Nanobody mutations against an HPr family phosphocarrier protein

The surface this nanobody covers takes in the target's N-terminal strand and neighboring strands, one side of a helix, and a long C-terminal tail that mixes acidic and hydrophobic side chains. The target is an HPr family phosphocarrier protein from Eubacteriales. All structures and outcomes here come from calculation, not from laboratory measurement.

Target sequence: MLQYNIHLRTVNDFRNYANMIVRFNIAGFVRVRKEEINMYDILEIMSQGPVDSMILNLTKYTPAQIPELEHYMEEANFFNDLNTEDVSNIA

Starting nanobody: QVQLVESGGGLVQAGGSLRLSCAASGFTFDVWRMEWYRQAPGKEREGLAFILGGGHGTRYADSVKGRFTISRDNAKNTVYLQMNSLKPEDTAVYYCNVKDRRSYSRTENYWGQGTQVTVSA

The two are predicted to dock like this:
Amino acid sequence: MLQYNIHLRTVNDFRNYANMIVRFNIAGFVRVRKEEINMYDILEIMSQGPVDSMILNLTKYTPAQIPELEHYMEEANFFNDLNTEDVSNIA
Amino acid sequence: QVQLVESGGGLVQAGGSLRLSCAASGFTFDVWRMEWYRQAPGKEREGLAFILGGGHGTRYADSVKGRFTISRDNAKNTVYLQMNSLKPEDTAVYYCNVKDRRSYSRTENYWGQGTQVTVSA
Repeated sequence: MLQYNIHLRTVNDFRNYANMIVRFNIAGFVRVRKEEINMYDILEIMSQGPVDSMILNLTKYTPAQIPELEHYMEEANFFNDLNTEDVSNIA
Repeated sequence: QVQLVESGGGLVQAGGSLRLSCAASGFTFDVWRMEWYRQAPGKEREGLAFILGGGHGTRYADSVKGRFTISRDNAKNTVYLQMNSLKPEDTAVYYCNVKDRRSYSRTENYWGQGTQVTVSA
């Protein structure tokens, strides 16, 4: 199972998310604020408001599409950049 | 529990190359984003690159872009850093890192012990 920690902060971020799930042959769920939501339930995901952290879990995907999918998410700015997070919080 | 072990450091002349490895274990999930950092004496730890779980999405700090390449082999649970055109200012201890974000209240950082890279003039 592929997992991605993403943020969706702006209206454009949610538009890019909706376009992603239409474009790629993927299925799964997101986890946010202790809720598990089907990744295609756009209205429920949007109802969370701006989200600094959600875990996208892909339970179904086409391996050949993964390079393009990851490139898409990079271009959509779903990930925290290098050196923007506090690294002092050690497990 | 998560364990990360870096290897491949050493002494190299300026202009040379090294390949670092990070062996990861203790994950209960297939793939996570993995990162490389470095820390020179008297400086703060600096993030250099990340690679996404599928092994294709990558990002680099400006200081290393074009010279360093991050890659991964998910079958071996190993992340690599290919360092080319090394400069004396690349001298540092190099660390791999994974961030566990499953606790939605905070991010937990896991670090390896580090591997020393020394670049002589």

Residues are numbered sequentially along each chain, not by an antibody scheme. All mutations are in the binder, and each design is made from and compared with the parent sequence, the best one up to that point.

1. Arg106 in CDR3 only grazes target Asn89. What does p.Arg106Ser do?

Prediction: The calculation disfavors it. Serine finds no lasting partner, and binder Asn109 loses its hydrogen bonds to the backbone of target Asn89. Arginine may help position the loop despite making little contact itself.

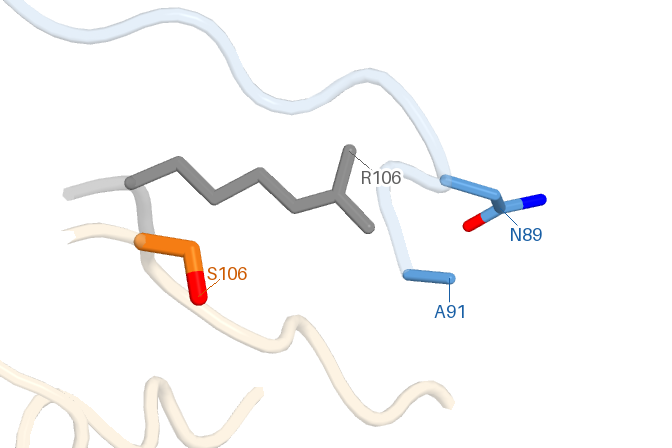
The p.Arg106Ser site, with the old side chain gray, the new one orange, and target Asn89 and Ala91 blue. Only one of the repeated predictions is pictured each time, with dashes for its possible hydrogen bonds; the description keeps to bonds found in a majority of the models.

2. How does p.Arg106Ala, replacing the same arginine beside target Asn89, compare with the parent sequence?

Prediction: This too is a predicted loss. Alanine makes no steady contact, and the same bonds from binder Asn109 disappear. Since a polar and a nonpolar replacement behave alike, removing arginine is the likely cause.

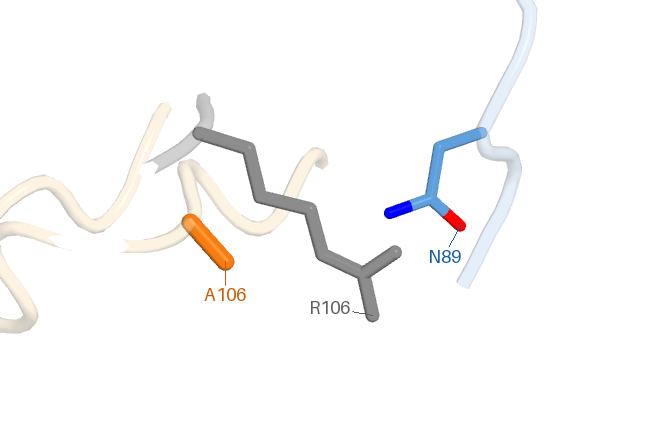
Mutation p.Arg106Ala beside target Asn89.

3. Glu108 in CDR3 rests against Ala91, the target's last residue. What follows from p.Glu108Val?

Prediction: A predicted gain, and Val108 enters the parent sequence. Valine keeps the Ala91 contact, while binder Arg106 settles against target Asn89. Farther away, binder Asp30 meets target Gln3, and binder Val31 forms a backbone hydrogen bond with target Met1. An uncharged side chain probably suits the acidic tail better than glutamate does.

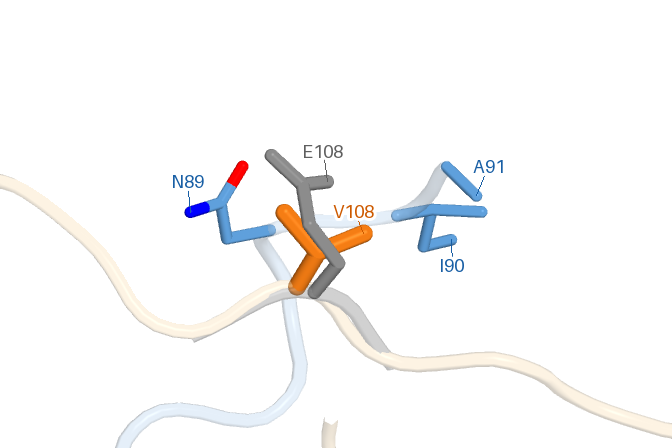
Mutation p.Glu108Val with target Asn89, Ile90 and Ala91.

4. Asn109 in CDR3 lies against target Val87 and hydrogen-bonds to the target backbone at Asp86, Asn89 and Ala91. What is expected of p.Asn109Pro?

Prediction: A large predicted loss. Proline holds none of these contacts, and binder residues 106 to 108 lose theirs with target Asn89 and Ala91. Lacking both a side-chain amide and a backbone NH, proline probably cannot sustain the pairing with the tail.

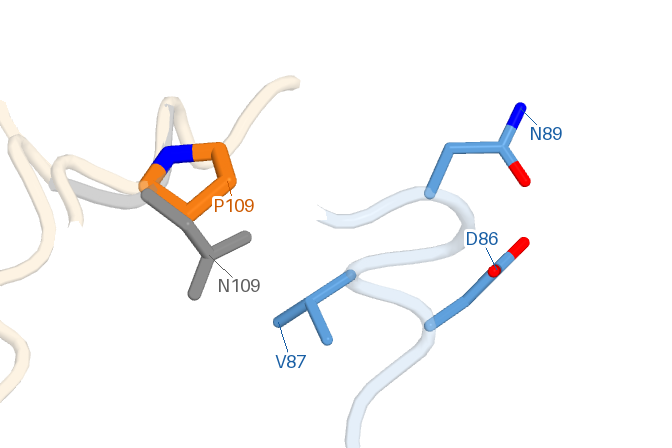
Mutation p.Asn109Pro with target Asp86, Val87 and Asn89.

5. Gly53 in CDR2 skims target Leu2, Tyr4 and Glu70, while binder Val108 contacts target Ala91. How does p.Gly53Pro + p.Val108Tyr fare?

Prediction: The pair is disfavored by the calculation. Pro53 sits against target Tyr4 and Tyr108 retains the Ala91 contact, but binder Val31 loses its backbone bond to target Met1 and its contact with Leu2. Proline may displace neighboring CDR1, although either mutation could be responsible.

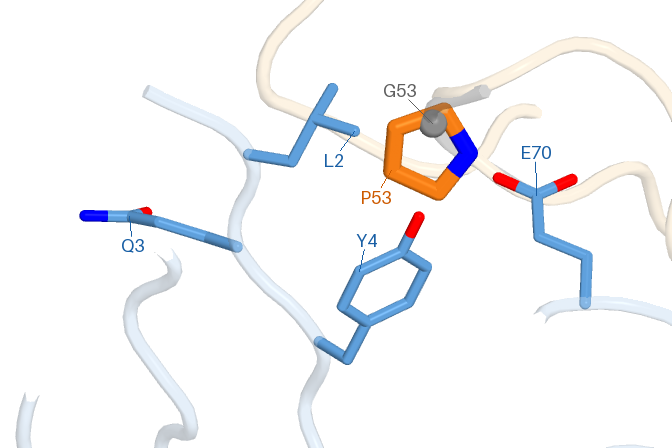
Mutation p.Gly53Pro with target Leu2, Gln3, Tyr4 and Glu70.

6. Phe29 in CDR1 shares a backbone hydrogen bond with target Met1. Arg101 in CDR3 hydrogen-bonds to target Asn5 and forms a salt bridge with Glu85. What comes of p.Phe29Tyr + p.Arg101Tyr?

Prediction: The calculation favors this design, and both tyrosines are carried forward. Tyr29 keeps the backbone bond and also leans on Met1. Tyr101 lies against target Asn5, Ile55 and Glu85, hydrogen-bonding to the last, and binder Arg59 gains a salt bridge to target Glu74. A ring with a hydroxyl plausibly suits the partly hydrophobic patch around Ile55, but the two mutations' contributions cannot be separated.

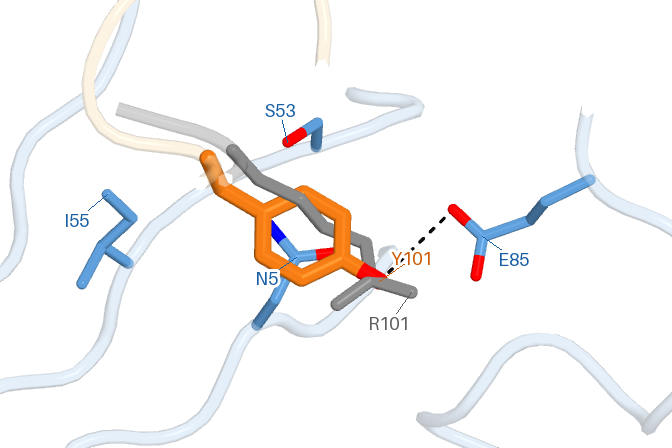
Mutation p.Arg101Tyr with target Asn5, Ser53, Ile55 and Glu85.

7. With binder Tyr101 spanning target Asn5, Ile55 and Glu85, what does p.Tyr101Asn do?

Prediction: It brings a predicted loss. Asparagine hydrogen-bonds to Asn5 and still touches Ile55, but no longer reaches Glu85. Binder Trp32 also parts from target Ile55, and binder Phe50 from target Glu74. The smaller side chain seems unable to cover the whole patch.

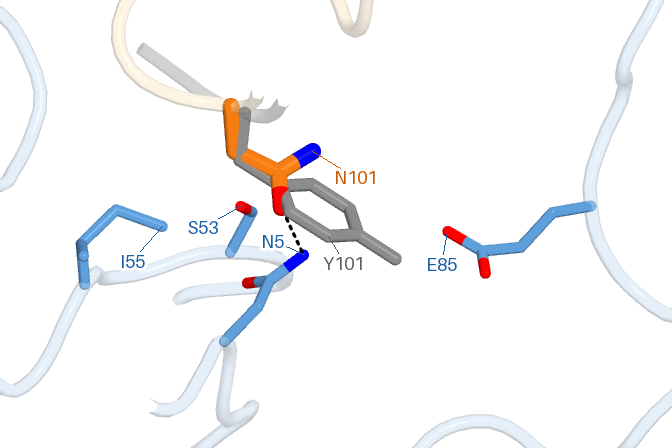
Mutation p.Tyr101Asn with target Asn5, Ser53, Ile55 and Glu85.

8. Gly55 in CDR2 makes only glancing contact with target Glu70. What is the effect of p.Gly55Thr?

Prediction: The calculation strongly disfavors it. Threonine presses against target Pro67 and Glu70, but contacts shift elsewhere, with binder Trp32 losing its hold on target Gln3 and Ile55. The turn may need a backbone shape that is easy for glycine and hard for a branched residue.

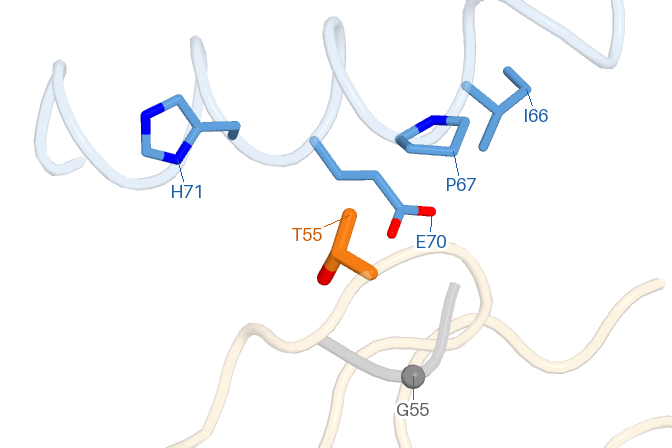
Mutation p.Gly55Thr with target Ile66, Pro67, Glu70 and His71, the old binder overlaid on the new pose.

9. Binder Gly55 borders target Glu70, and Lys99 in CDR3 lies along target Glu85. What happens with p.Gly55Gln + p.Lys99Ser?

Prediction: The predicted loss is large. Gln55 scarcely engages Glu70, Ser99 has no stable partner, and binder Tyr101 no longer rests on Glu85. A need for glycine at 55 would fit both this design and the previous one, though removing a positive charge beside Glu85 may also matter.

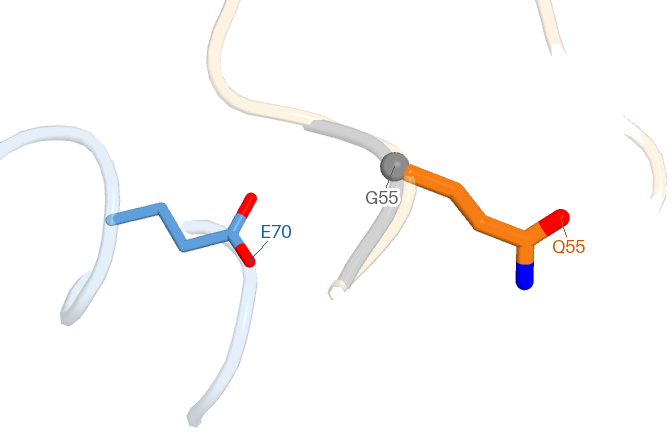
Mutation p.Gly55Gln beside target Glu70.

10. Val31 in CDR1 pairs its backbone with target Met1 and Gln3 and contacts Leu2, while framework Ala49 brushes target Leu82. How does p.Val31Ile + p.Ala49Phe compare?

Prediction: It is heavily disfavored by the calculation. Ile31 has no steady contact with the target, Phe49 still only brushes Leu82, and binder Gly57 loses its backbone bond to target Glu70. A bulky ring at the base of CDR2 could distort the binding face, but neither mutation is tested alone.

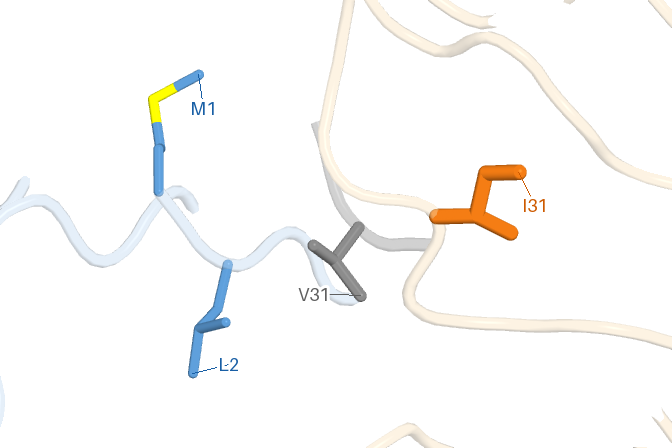
Mutation p.Val31Ile with target Met1 and Leu2.

11. Tyr110 in CDR3 sits against target Ala91. What results from p.Tyr110His?

Prediction: The result is a predicted gain, so His110 joins the parent sequence. Histidine hardly reaches Ala91, and contacts rearrange elsewhere. Binder Lys99 forms a salt bridge with target Glu85, and binder Thr58 a backbone hydrogen bond with target Glu74. Binder Tyr101 gives up its bond to Glu85 and touches target Gln3. The local contacts do not explain the gain, which may be indirect.

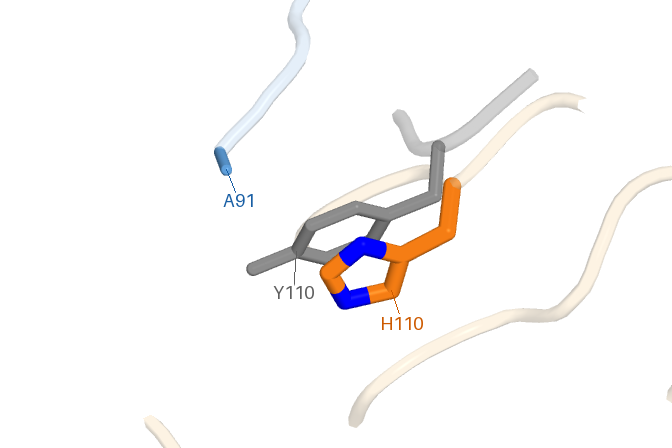
Mutation p.Tyr110His beside target Ala91.

12. Gly54 in CDR2 hydrogen-bonds through its backbone to target Glu70. What does p.Gly54Leu bring?

Prediction: A large predicted loss. Leucine keeps the bond and reaches target Leu2 and Ile66, yet binder Phe50, Thr107 and Asn109 lose contacts with target Glu74, Asn5 and Val87, respectively. Making room for leucine probably shifts the rest of the interface.

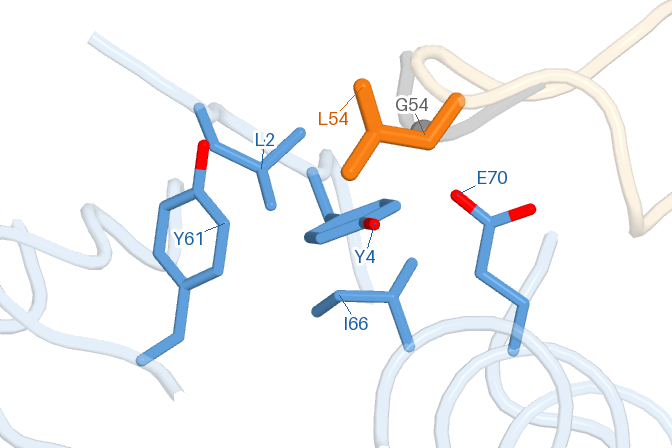
Mutation p.Gly54Leu with target Leu2, Tyr4, Tyr61, Ile66 and Glu70.

13. Tyr104 in CDR3 lies across target Arg31, Lys34 and Glu36, hydrogen-bonding to the glutamate. How does p.Tyr104Glu fare?

Prediction: The calculation finds little difference, and the parent sequence stays. Glutamate makes only faint contact with Arg31 and Lys34. Either the tyrosine contributes little, or attraction to these two positive residues offsets its removal.

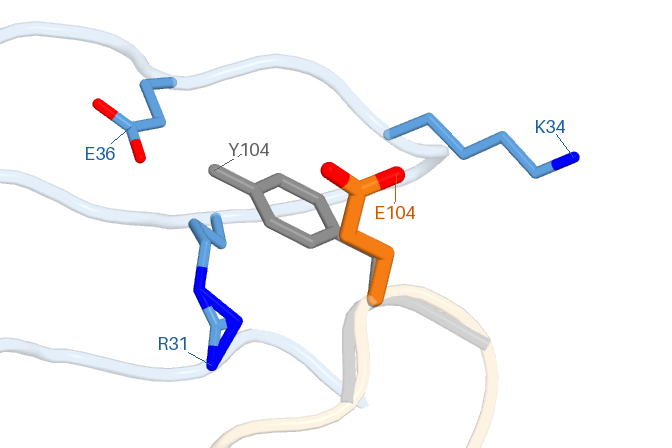
Mutation p.Tyr104Glu with target Arg31, Lys34 and Glu36.

14. Framework Gly47 makes a backbone hydrogen bond to target Asn83, and binder Asn109 now simply rests on target Val87. What about p.Gly47Ser + p.Asn109Tyr?

Prediction: Together they give a predicted loss. Ser47 keeps the bond and adds contact with target Leu82, while Tyr109 stays on Val87 and hydrogen-bonds to target Glu85. These added contacts do not account for the outcome, and the cost could lie at either position.

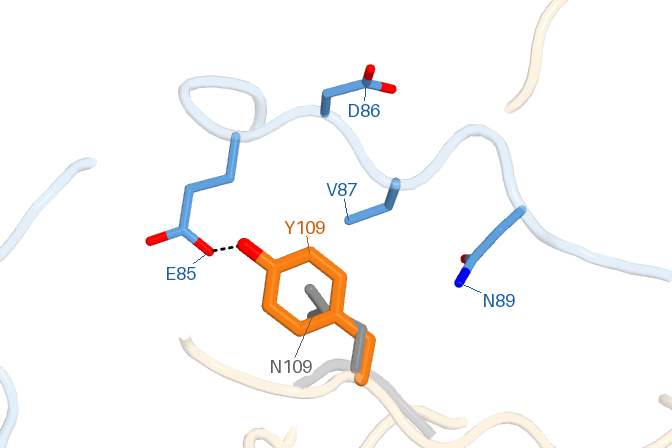
Mutation p.Asn109Tyr with target Glu85, Asp86, Val87 and Asn89.

15. Binder Lys99 forms a salt bridge with target Glu85. Binder Tyr101 covers target Gln3, Tyr4, Asn5 and Ile55, its backbone bonding to Arg31. What is expected of p.Lys99Arg + p.Tyr101Arg?

Prediction: The calculation disfavors the pair. Both arginines form salt bridges with Glu85, but position 101 no longer touches Gln3 or Tyr4, and binder Ser103 and Thr107 lose hydrogen bonds to target Arg31 and Asn5, respectively. A second charge on the same glutamate may not repay the loss of the ring, although Arg99 could share the blame.

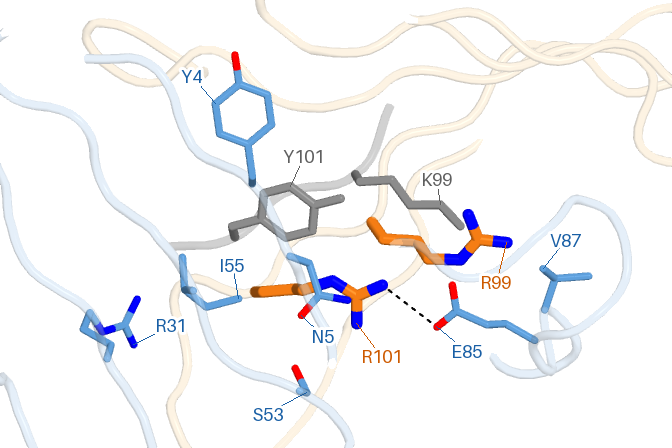
Mutations p.Lys99Arg + p.Tyr101Arg with target Tyr4, Asn5, Arg31, Ile55 and Glu85.

16. Ser103 in CDR3 has a backbone hydrogen bond to target Arg31. What does p.Ser103Asn do?

Prediction: The computed outcome is essentially unchanged, and serine is retained. Asparagine only skirts Arg31, which suggests that the lost bond matters little.

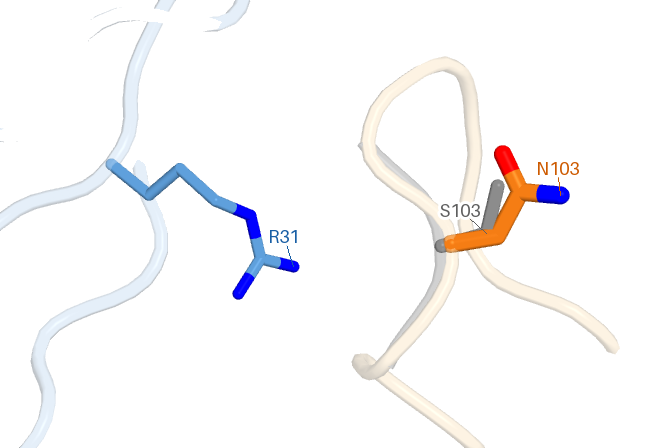
Mutation p.Ser103Asn beside target Arg31.

17. Binder Val31 touches target Leu2 and pairs with the backbone of target Met1 and Gln3. How does p.Val31Phe compare?

Prediction: It comes out about level in the calculation and is not adopted. Phenylalanine preserves these contacts, though binder Thr58 loses its bond to target Glu74. Backbone pairing seems to matter more here than side-chain size, which casts suspicion on p.Ala49Phe in design 10 without clearing isoleucine.

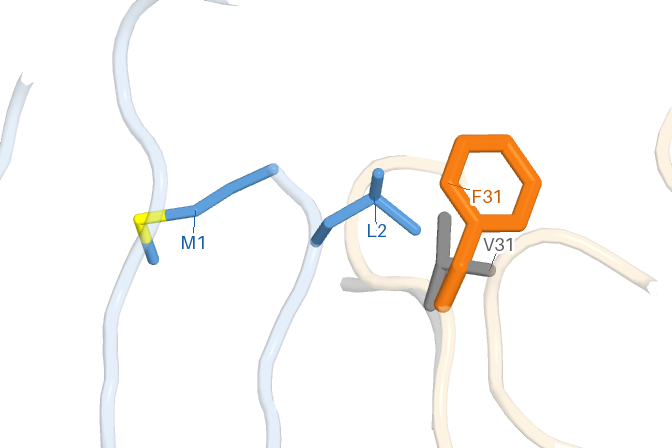
Mutation p.Val31Phe with target Met1 and Leu2.

The best sequence overall is design 11, which carries p.Phe29Tyr + p.Arg101Tyr + p.Glu108Val + p.Tyr110His. It shows a large predicted gain over the start, and its interface is modelled with confidence.

Final nanobody: QVQLVESGGGLVQAGGSLRLSCAASGFTYDVWRMEWYRQAPGKEREGLAFILGGGHGTRYADSVKGRFTISRDNAKNTVYLQMNSLKPEDTAVYYCNVKDYRSYSRTVNHWGQGTQVTVSA

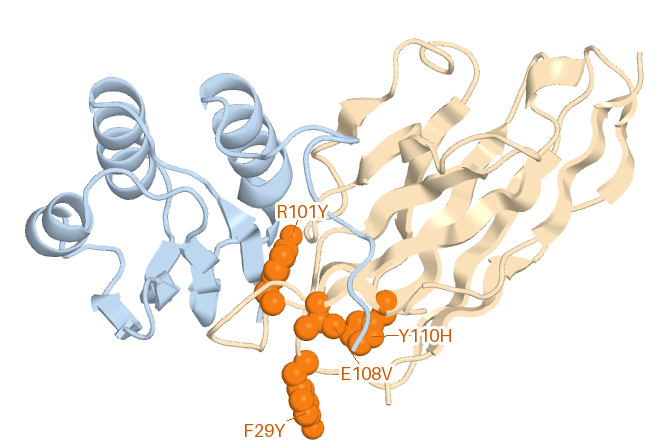
The whole final complex, with the target pale blue, the binder pale orange, and side chains that differ from the start as orange spheres.

The predictions favor a binder that engages the target's first strand, helix and tail together. In CDR1, positions 29 and 31 supply backbone bonds to the target's N-terminus, with valine or phenylalanine acceptable at 31, and Trp32 holds target Gln3. CDR2 presents its backbone to target Glu70, best with glycine at 54 and 55. Nearby, the binder's hydrophobic Phe50 and Leu52 cover target Tyr4, Phe79 and Leu82, and its Arg59 pairs with target Glu74 and Asp81, though these three binder residues are never varied.

In CDR3, the favored arrangement has lysine at 99 facing target Glu85, tyrosine at 101 across target Asn5 and Ile55, arginine at 106, uncharged valine at 108 and histidine at 110. Binder Asn109 joins framework Tyr37 and Trp111 around target Val87, while binder positions 103 and 104 appear more tolerant.

The calculations argue against adding side chains at binder positions 54 and 55, placing proline at 109, shortening 101 or 106, keeping glutamate at 108 and, less certainly, adding bulk at 49. Extra contacts at a mutated site often accompany a predicted loss, so each mutation is best judged across the whole interface.